# Binder variants against the hypersensitive response-inducing protein

The target is the hypersensitive response-inducing protein from Hypoxylaceae.

Target sequence: MKFSAAAVLFAAAAAAGSVAERDAVFSVSSFSAGCMRHSTQCVYHFFLSSPGAGEAKPVECSAPGPAGPNGELPEIKQGKCTDAAKSFNVAKVAEGLNFSVTSGEQTASHLIPKSQLVTSDEPNNVVQNYNGPTSFELTQ

Starting binder: GESKEERDFKKAMKEFKEAFNAYMANETKATEDAYDKAQKRAEEAYQKFPGPGAKLVFSKELWIQNQALRAQ

In silico complex, binder last:
Amino acid sequence: MKFSAAAVLFAAAAAAGSVAERDAVFSVSSFSAGCMRHSTQCVYHFFLSSPGAGEAKPVECSAPGPAGPNGELPEIKQGKCTDAAKSFNVAKVAEGLNFSVTSGEQTASHLIPKSQLVTSDEPNNVVQNYNGPTSFELTQ
Amino acid sequence: GESKEERDFKKAMKEFKEAFNAYMANETKATEDAYDKAQKRAEEAYQKFPGPGAKLVFSKELWIQNQALRAQ
């Protein structure tokens, strides 16, 4: 157990971690997604920064969208950011929501699993909200 | 100059923020109805004034209000 097992585990973990870390393109912080009480509208909002950049201010991104059936968070086709060179997309997939950001020719993504999408149990206002980590990396 | 649609959007957004603040300060049927009405007017004005700038302004206001409503 203490022999090369640690070295083998480190090699395997290093390979997996190295690929994931080398592929990180953007960092997301303060991520939120939810549907409005008193409205048919939902909103995605987050901040975006580049790994290793010494940027003074993160880019702010958001988009509204109409709630889907049963108060579901919507797809977003052209989410906007304060940096006009960046945009974001939210696509419904079998596993949850595929969240992606495009900057120029580069697109990076993160899968939001269904387990992080929770339904409010308020009477007469059952709507979906994001209840997962507010920070995560986007990869290619 | 500023277009009619841009002016209408700015006015509707101002009224939306004001109605929200009034509702949060005193949650009555009257303030709730005024808030709902102002929200619908802002949504309609947004639909008539398309553009990336208006999208960010509208979505940020929704986000601000949703955070406050959820904190109750």

All structures and binding outcomes here are predicted by modeling, not measured.

## Round 1: Trp63 to Ile

Replacing Trp63 with Ile in binder helix 3 is expected to hurt. Ile still rests against target Val43 and His45, but cannot make the indole's hydrogen bond to target Ser32. Binder Gln67 takes up that bond, apparently without making up for the lost ring and reduced packing at binder Leu56 and Ser59.

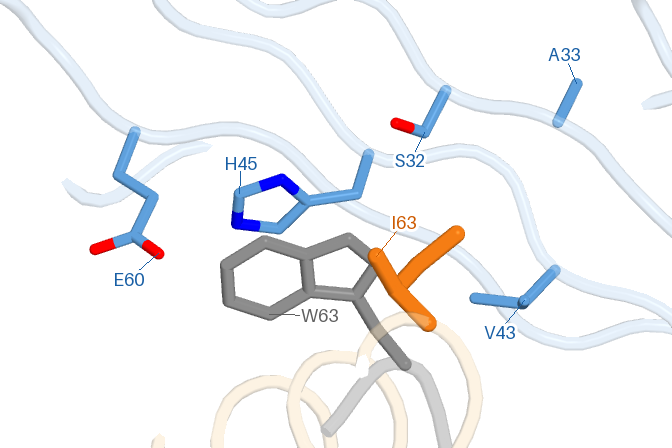
Trp63 to Ile, with the old side chain gray, the new one orange and target residues, including Ser32, Val43 and His45, blue. The close-ups each come from a single predicted structure, whose polar contacts are dashed; the discussion ignores those that don't recur across predictions.

## Round 2: Phe58 to Gln

Phe58 to Gln, in helix 3, is predicted to be strongly deleterious. The phenyl ring lies against target Pro64, a pairing that a flexible, polar amide probably cannot reproduce. The variant cannot be placed reliably on the target.

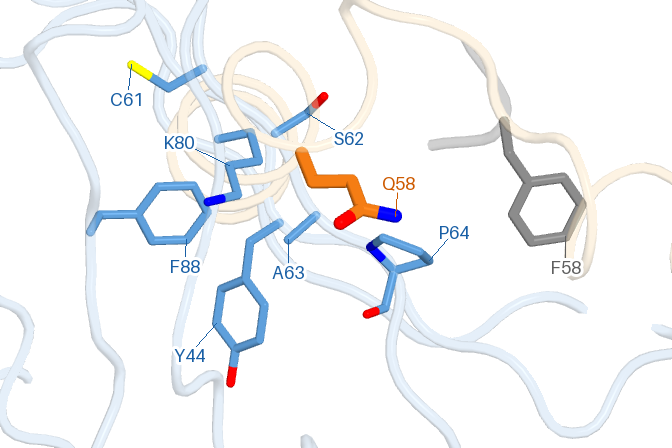
Phe58 to Gln, overlaid on the earlier pose near target Ser62, Ala63 and Pro64.

## Round 3: Arg70 to Ile

The predicted effect of Arg70 to Ile is strongly negative. Arg70 reaches from the end of helix 3 to target Asn129. A short, nonpolar side chain may suit that polar partner poorly, although no dependable complex is available to show this.

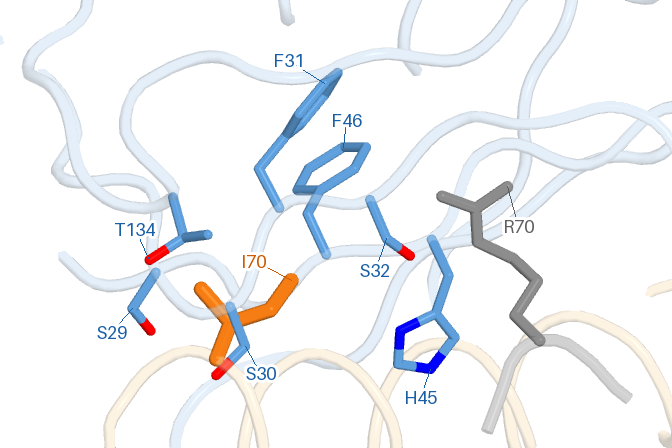
Arg70 to Ile, overlaid on the earlier pose near target Ser30, Ser32 and His45.

## Round 4: Leu62 to Thr

Leu62 to Thr, midway along helix 3, is expected to hurt greatly. Leucine meets the hydrophobic target residues Met36 and Val43, which the smaller, more polar threonine probably fails to cover. The variant's placement is uncertain, and the starting design remains the baseline.

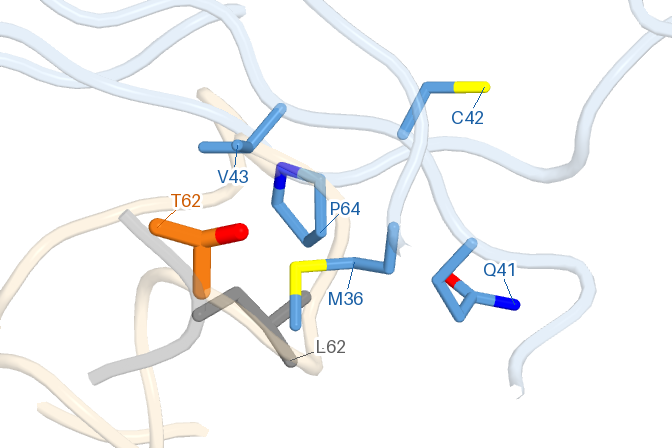
Leu62 to Thr, overlaid on the earlier pose near target Met36 and Val43.

## Round 5: Phe58 to Tyr

Phe58 to Tyr is predicted to be strongly beneficial and enters the baseline. Both rings lie against target Pro64, preserving a generally favorable aromatic–proline contact. The added hydroxyl has no evident hydrogen-bond partner on the target, so the contacts leave the gain unexplained.

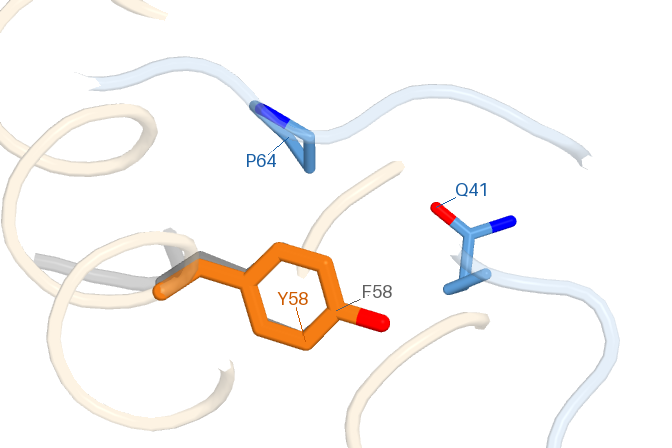
Phe58 to Tyr beside target Gln41 and Pro64.

## Round 6: Leu62 to Tyr

Leu62 to Tyr has a large negative predicted effect. No trustworthy binding arrangement emerges. The phenol ring may be too bulky for the space that leucine fills beside target Met36 and Val43.

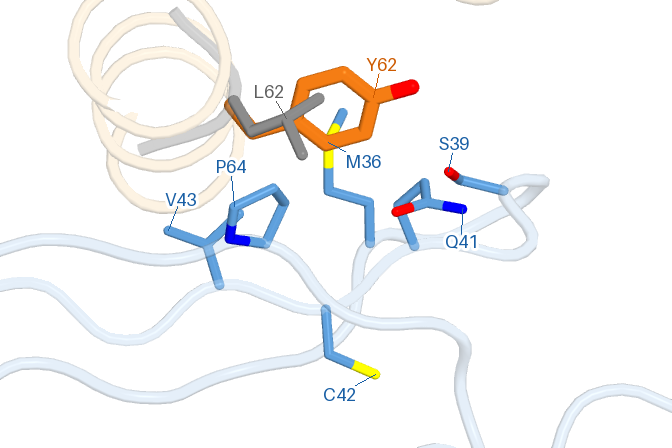
Leu62 to Tyr with target Met36, Gln41 and Val43.

## Round 7: Lys60 to Asn

Changing Lys60 to Asn in helix 3 is expected to hurt. Lysine forms a salt bridge with target Glu60, whereas asparagine hydrogen-bonds to target Glu60 and Ser62. These neutral bonds appear to be worth less than the charge pair.

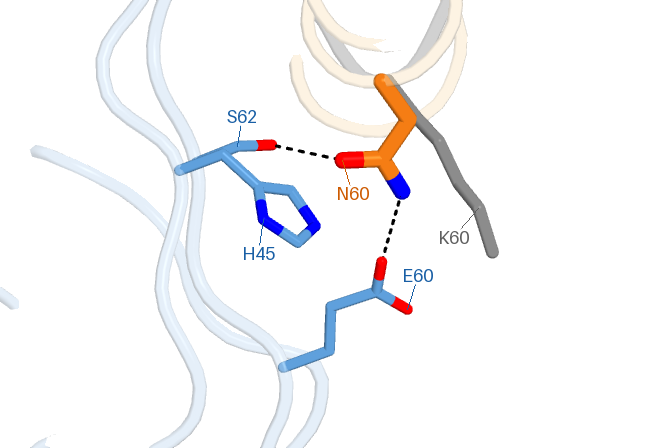
Lys60 to Asn near target His45, Glu60 and Ser62.

## Round 8: Asn66 to Ile

Asn66 to Ile, also in helix 3, is predicted to be deleterious. Isoleucine keeps the contact with target Met36 and adds target Cys35, so lost packing is not an evident cause. The site may prefer a polar side chain or disfavor branching close to the backbone.

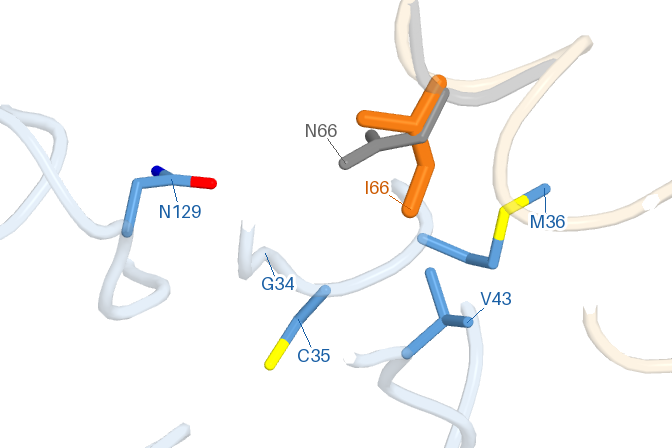
Asn66 to Ile near target Cys35, Met36 and Asn129.

## Round 9: Asp36 to Leu, Leu56 to Ser, Leu69 to Phe

Together, Asp36 to Leu, Leu56 to Ser and Leu69 to Phe are expected to hurt considerably. Leu36 in helix 2 and Phe69 in helix 3 firm up marginal contacts with target His38 and Arg37, respectively. Ser56, early in helix 3, gives up leucine's packing against target Lys80 and Cys81. The binder also shifts, and its Lys55 disengages from target Gln78 and Lys80. The penalty cannot be assigned to one replacement.

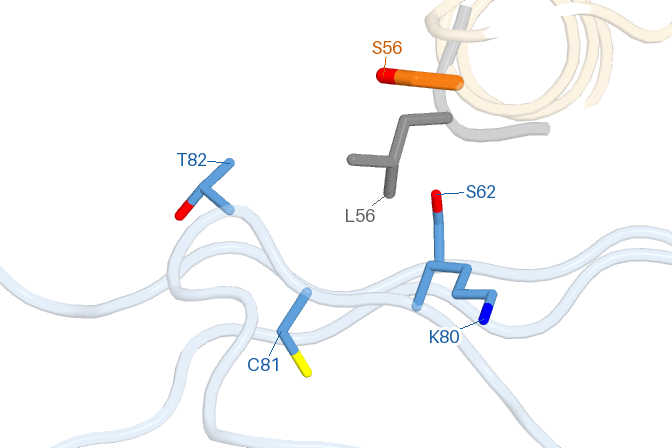
Leu56 to Ser with target Lys80, Cys81 and Thr82.

## Round 10: Glu43 to Leu, Leu56 to Ser, Leu69 to Met

The combination of Glu43 to Leu, Leu56 to Ser and Leu69 to Met is predicted to be neutral and is not kept. In helix 2, Leu43 stays against target Gln41 but cannot hydrogen-bond to it. Ser56 again loses its packing, while Met69 settles against target Arg37 and binder Lys55 reaches target Ala63. Leu56 thus seems dispensable in this setting, though gains may be masking losses.

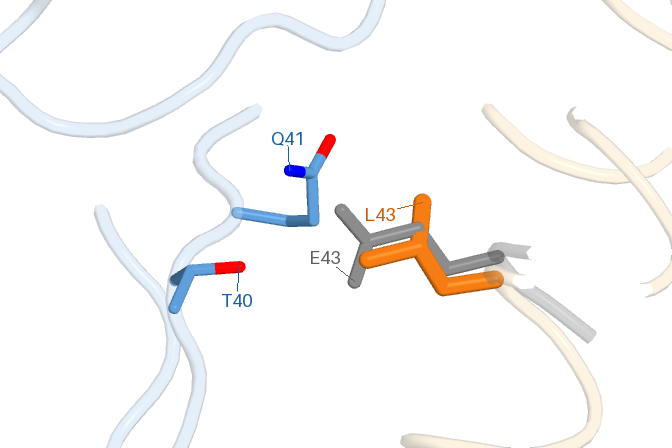
Glu43 to Leu beside target Thr40 and Gln41.

## Round 11: Lys55 to Gln

Lys55 to Gln, early in helix 3, is expected to help and is carried forward. Glutamine retains contact with target Pro64 and Lys80 and adds Ala63, although the hydrogen bond to the target's Gln78 backbone disappears. Removing a positive charge next to target Lys80 plausibly relieves repulsion.

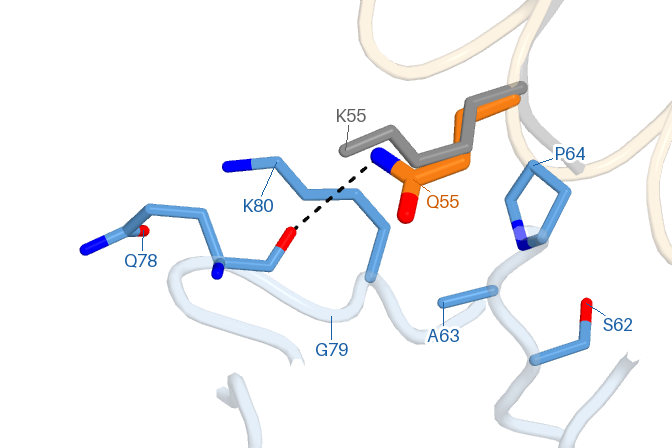
Lys55 to Gln among target Ala63, Pro64, Gln78 and Lys80.

## Round 12: Phe16 to Tyr, Gln39 to Ala, Gly51 to Thr

The joint predicted effect of Phe16 to Tyr, Gln39 to Ala and Gly51 to Thr is positive, and all three join the baseline. Tyr16 in helix 1 now grazes target Met36. Ala39 in helix 2 forfeits glutamine's hydrogen bond to target Ser39, and loop position 51 has no lasting target contact before or after.

The benefit may be indirect: binder Tyr23 gains a hydrogen bond to target His38, binder Gln55 gains one to the target's Lys80 backbone, and binder Leu62 reaches target Pro64. No single replacement can be credited.

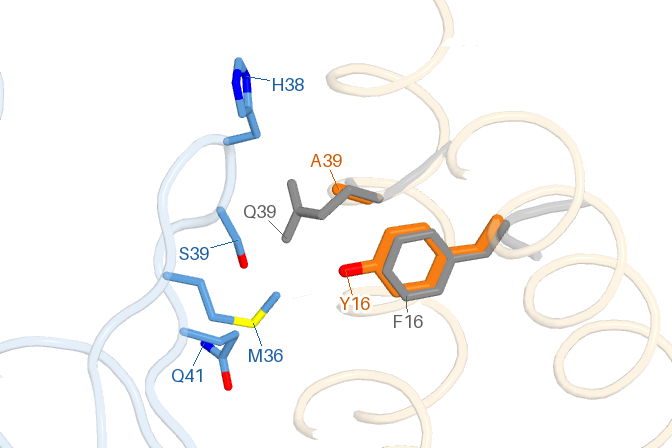
Gln39 to Ala and Phe16 to Tyr with target Met36, His38 and Ser39.

## Round 13: Tyr58 to Gln

Tyr58 to Gln is predicted to be highly deleterious. Glutamine only brushes target Pro64, and binder Tyr46 and Leu62 lose contact with that proline too. Taken with round 2, this suggests that an aromatic ring at position 58 supports the surrounding packing.

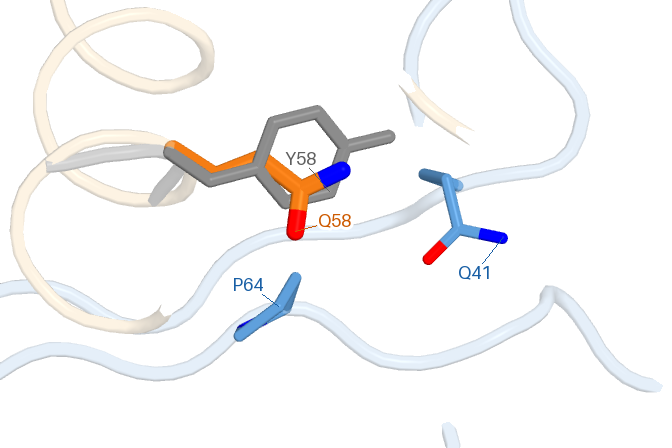
Tyr58 to Gln beside target Gln41 and Pro64.

## Round 14: Ser59 to Tyr

Ser59 to Tyr, in helix 3, is expected to hurt severely. Serine hydrogen-bonds to target Ser62 and fits closely against the target strand through Ala63 and Pro64. There is probably no room for a ring, and the variant yields no reliable complex.

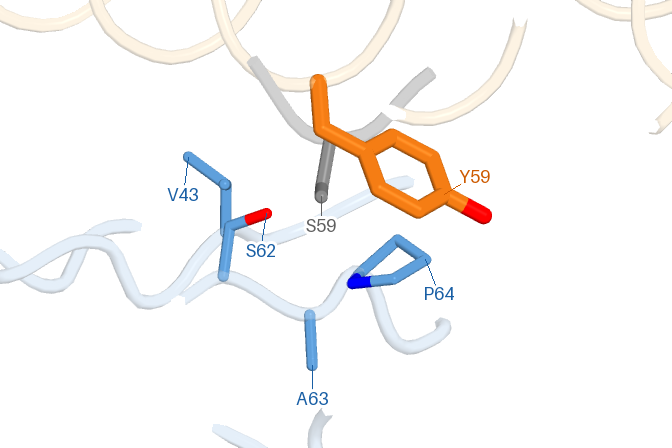
Ser59 to Tyr with target Ser62, Ala63 and Pro64.

## Round 15: Ala39 to Ser

The predicted effect of Ala39 to Ser is negligible, so alanine stays. Serine turns a faint contact with target His38 into a hydrogen bond to its backbone. That bond may do little more than repay the cost of separating the polar groups from water.

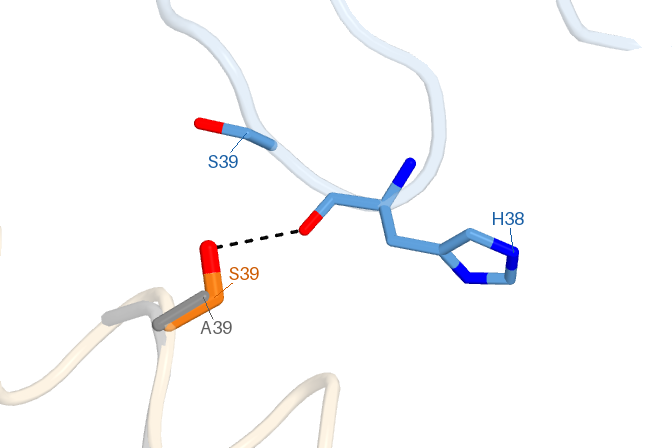
Ala39 to Ser beside target His38 and Ser39.

## Round 16: Asn66 to His

Asn66 to His is predicted to be neutral, leaving the baseline unchanged. Histidine keeps the contact with target Met36, adds target Gly34 and hydrogen-bonds to target Asn129. Binder Trp63 meanwhile loses its bond to target Ser32, which may offset these gains.

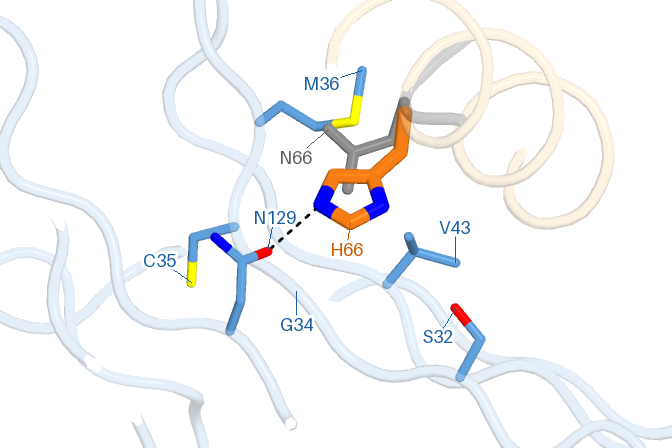
Asn66 to His near target Ser32, Gly34, Met36 and Asn129.

## Round 17: Gln55 to Tyr

Gln55 to Tyr is expected neither to help nor to hurt, and glutamine is retained. Tyrosine covers the same target residues, Ala63, Pro64 and Lys80, while the hydrogen bond to the target backbone moves from Lys80 to Gln78. The tie is consistent with a preference for an uncharged side chain here.

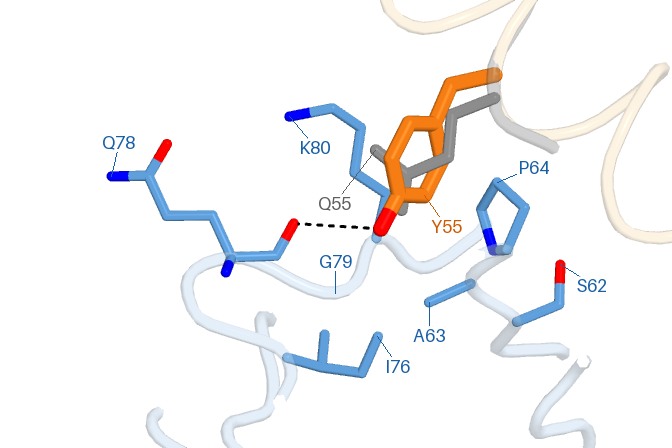
Gln55 to Tyr among target Ala63, Pro64, Gln78 and Lys80.

## Round 18: Glu43 to Leu, Leu62 to Tyr, Gln72 to Glu

Combining Glu43 to Leu, Leu62 to Tyr and Gln72 to Glu has a strongly negative predicted effect. Position 43 loses hydrogen bonds to target Thr40 and Gln41, and the terminal position 72 loses its bond to target Arg37. Tyr62 bonds to the target backbone at Met36 and Gln41, but binder Trp63 leaves target Val43 and binder Tyr23 loses its bond to target His38. Round 6 makes Tyr62 a likely contributor, although the other replacements may add to the cost.

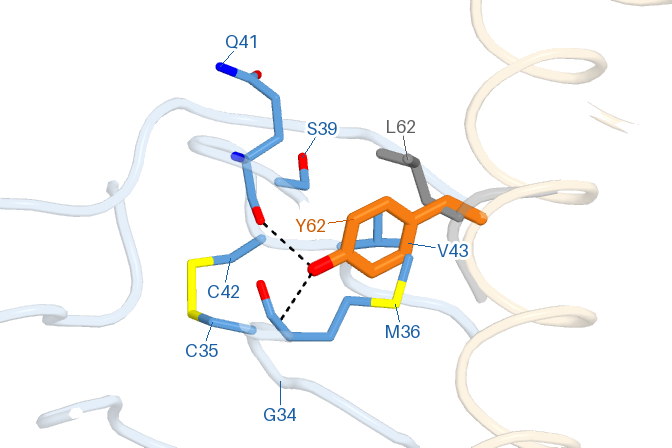
Leu62 to Tyr with target Met36, Ser39, Gln41 and Val43.

## Round 19: Leu69 to Met

On its own, Leu69 to Met is predicted to be neutral and is not adopted. Leucine skims target Met36, Arg37 and His38, whereas methionine sits firmly against His38. Contacts lost by binder Tyr23, Leu62 and Arg70 may cancel the gain.

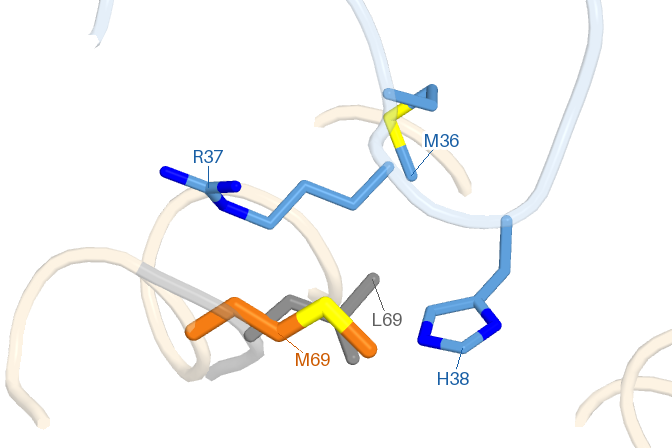
Leu69 to Met near target Met36, Arg37 and His38.

## The final design

The best design is the baseline from round 12, which is predicted to bind far better than the start. It carries Phe16 to Tyr, Gln39 to Ala, Gly51 to Thr, Lys55 to Gln and Phe58 to Tyr.

Final binder: GESKEERDFKKAMKEYKEAFNAYMANETKATEDAYDKAAKRAEEAYQKFPTPGAQLVYSKELWIQNQALRAQ

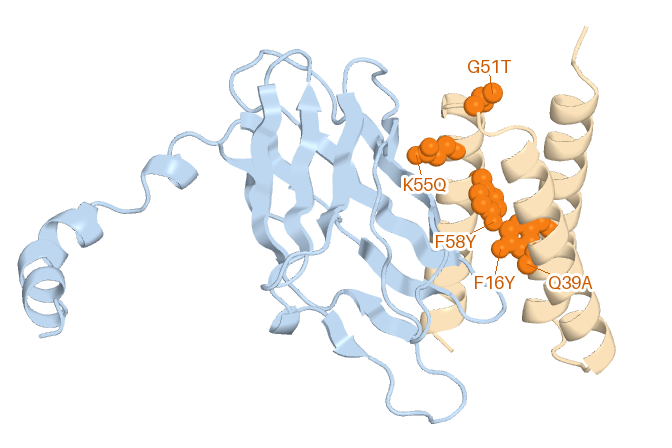
The final complex, with the target pale blue, the binder pale orange and side chains that differ from the start as orange spheres.

## What the predictions favor

Binder helix 3 carries most of the modeled interface. The predictions favor an aromatic residue at position 58, preferably tyrosine, against target Pro64; a small serine at 59 against target Ser62; and leucine at 62 over target Met36 and Val43. Around this core they favor lysine at 60 opposite target Glu60, tryptophan at 63 over target Val43 and His45, and arginine at 70 beside target Asn129. Position 55 does best with uncharged glutamine or tyrosine, and 66 with polar asparagine or histidine. Binder helices 1 and 2 add contacts around target His38, where further contact from position 39 or 69 brings no predicted gain.

The predictions argue against glutamine at 58, bulk at 59, either threonine or tyrosine at 62, loss of the charge at 60, and isoleucine at 63, 66 or 70. Side chains of suitable size and polarity appear to matter more to this target than additional contacts.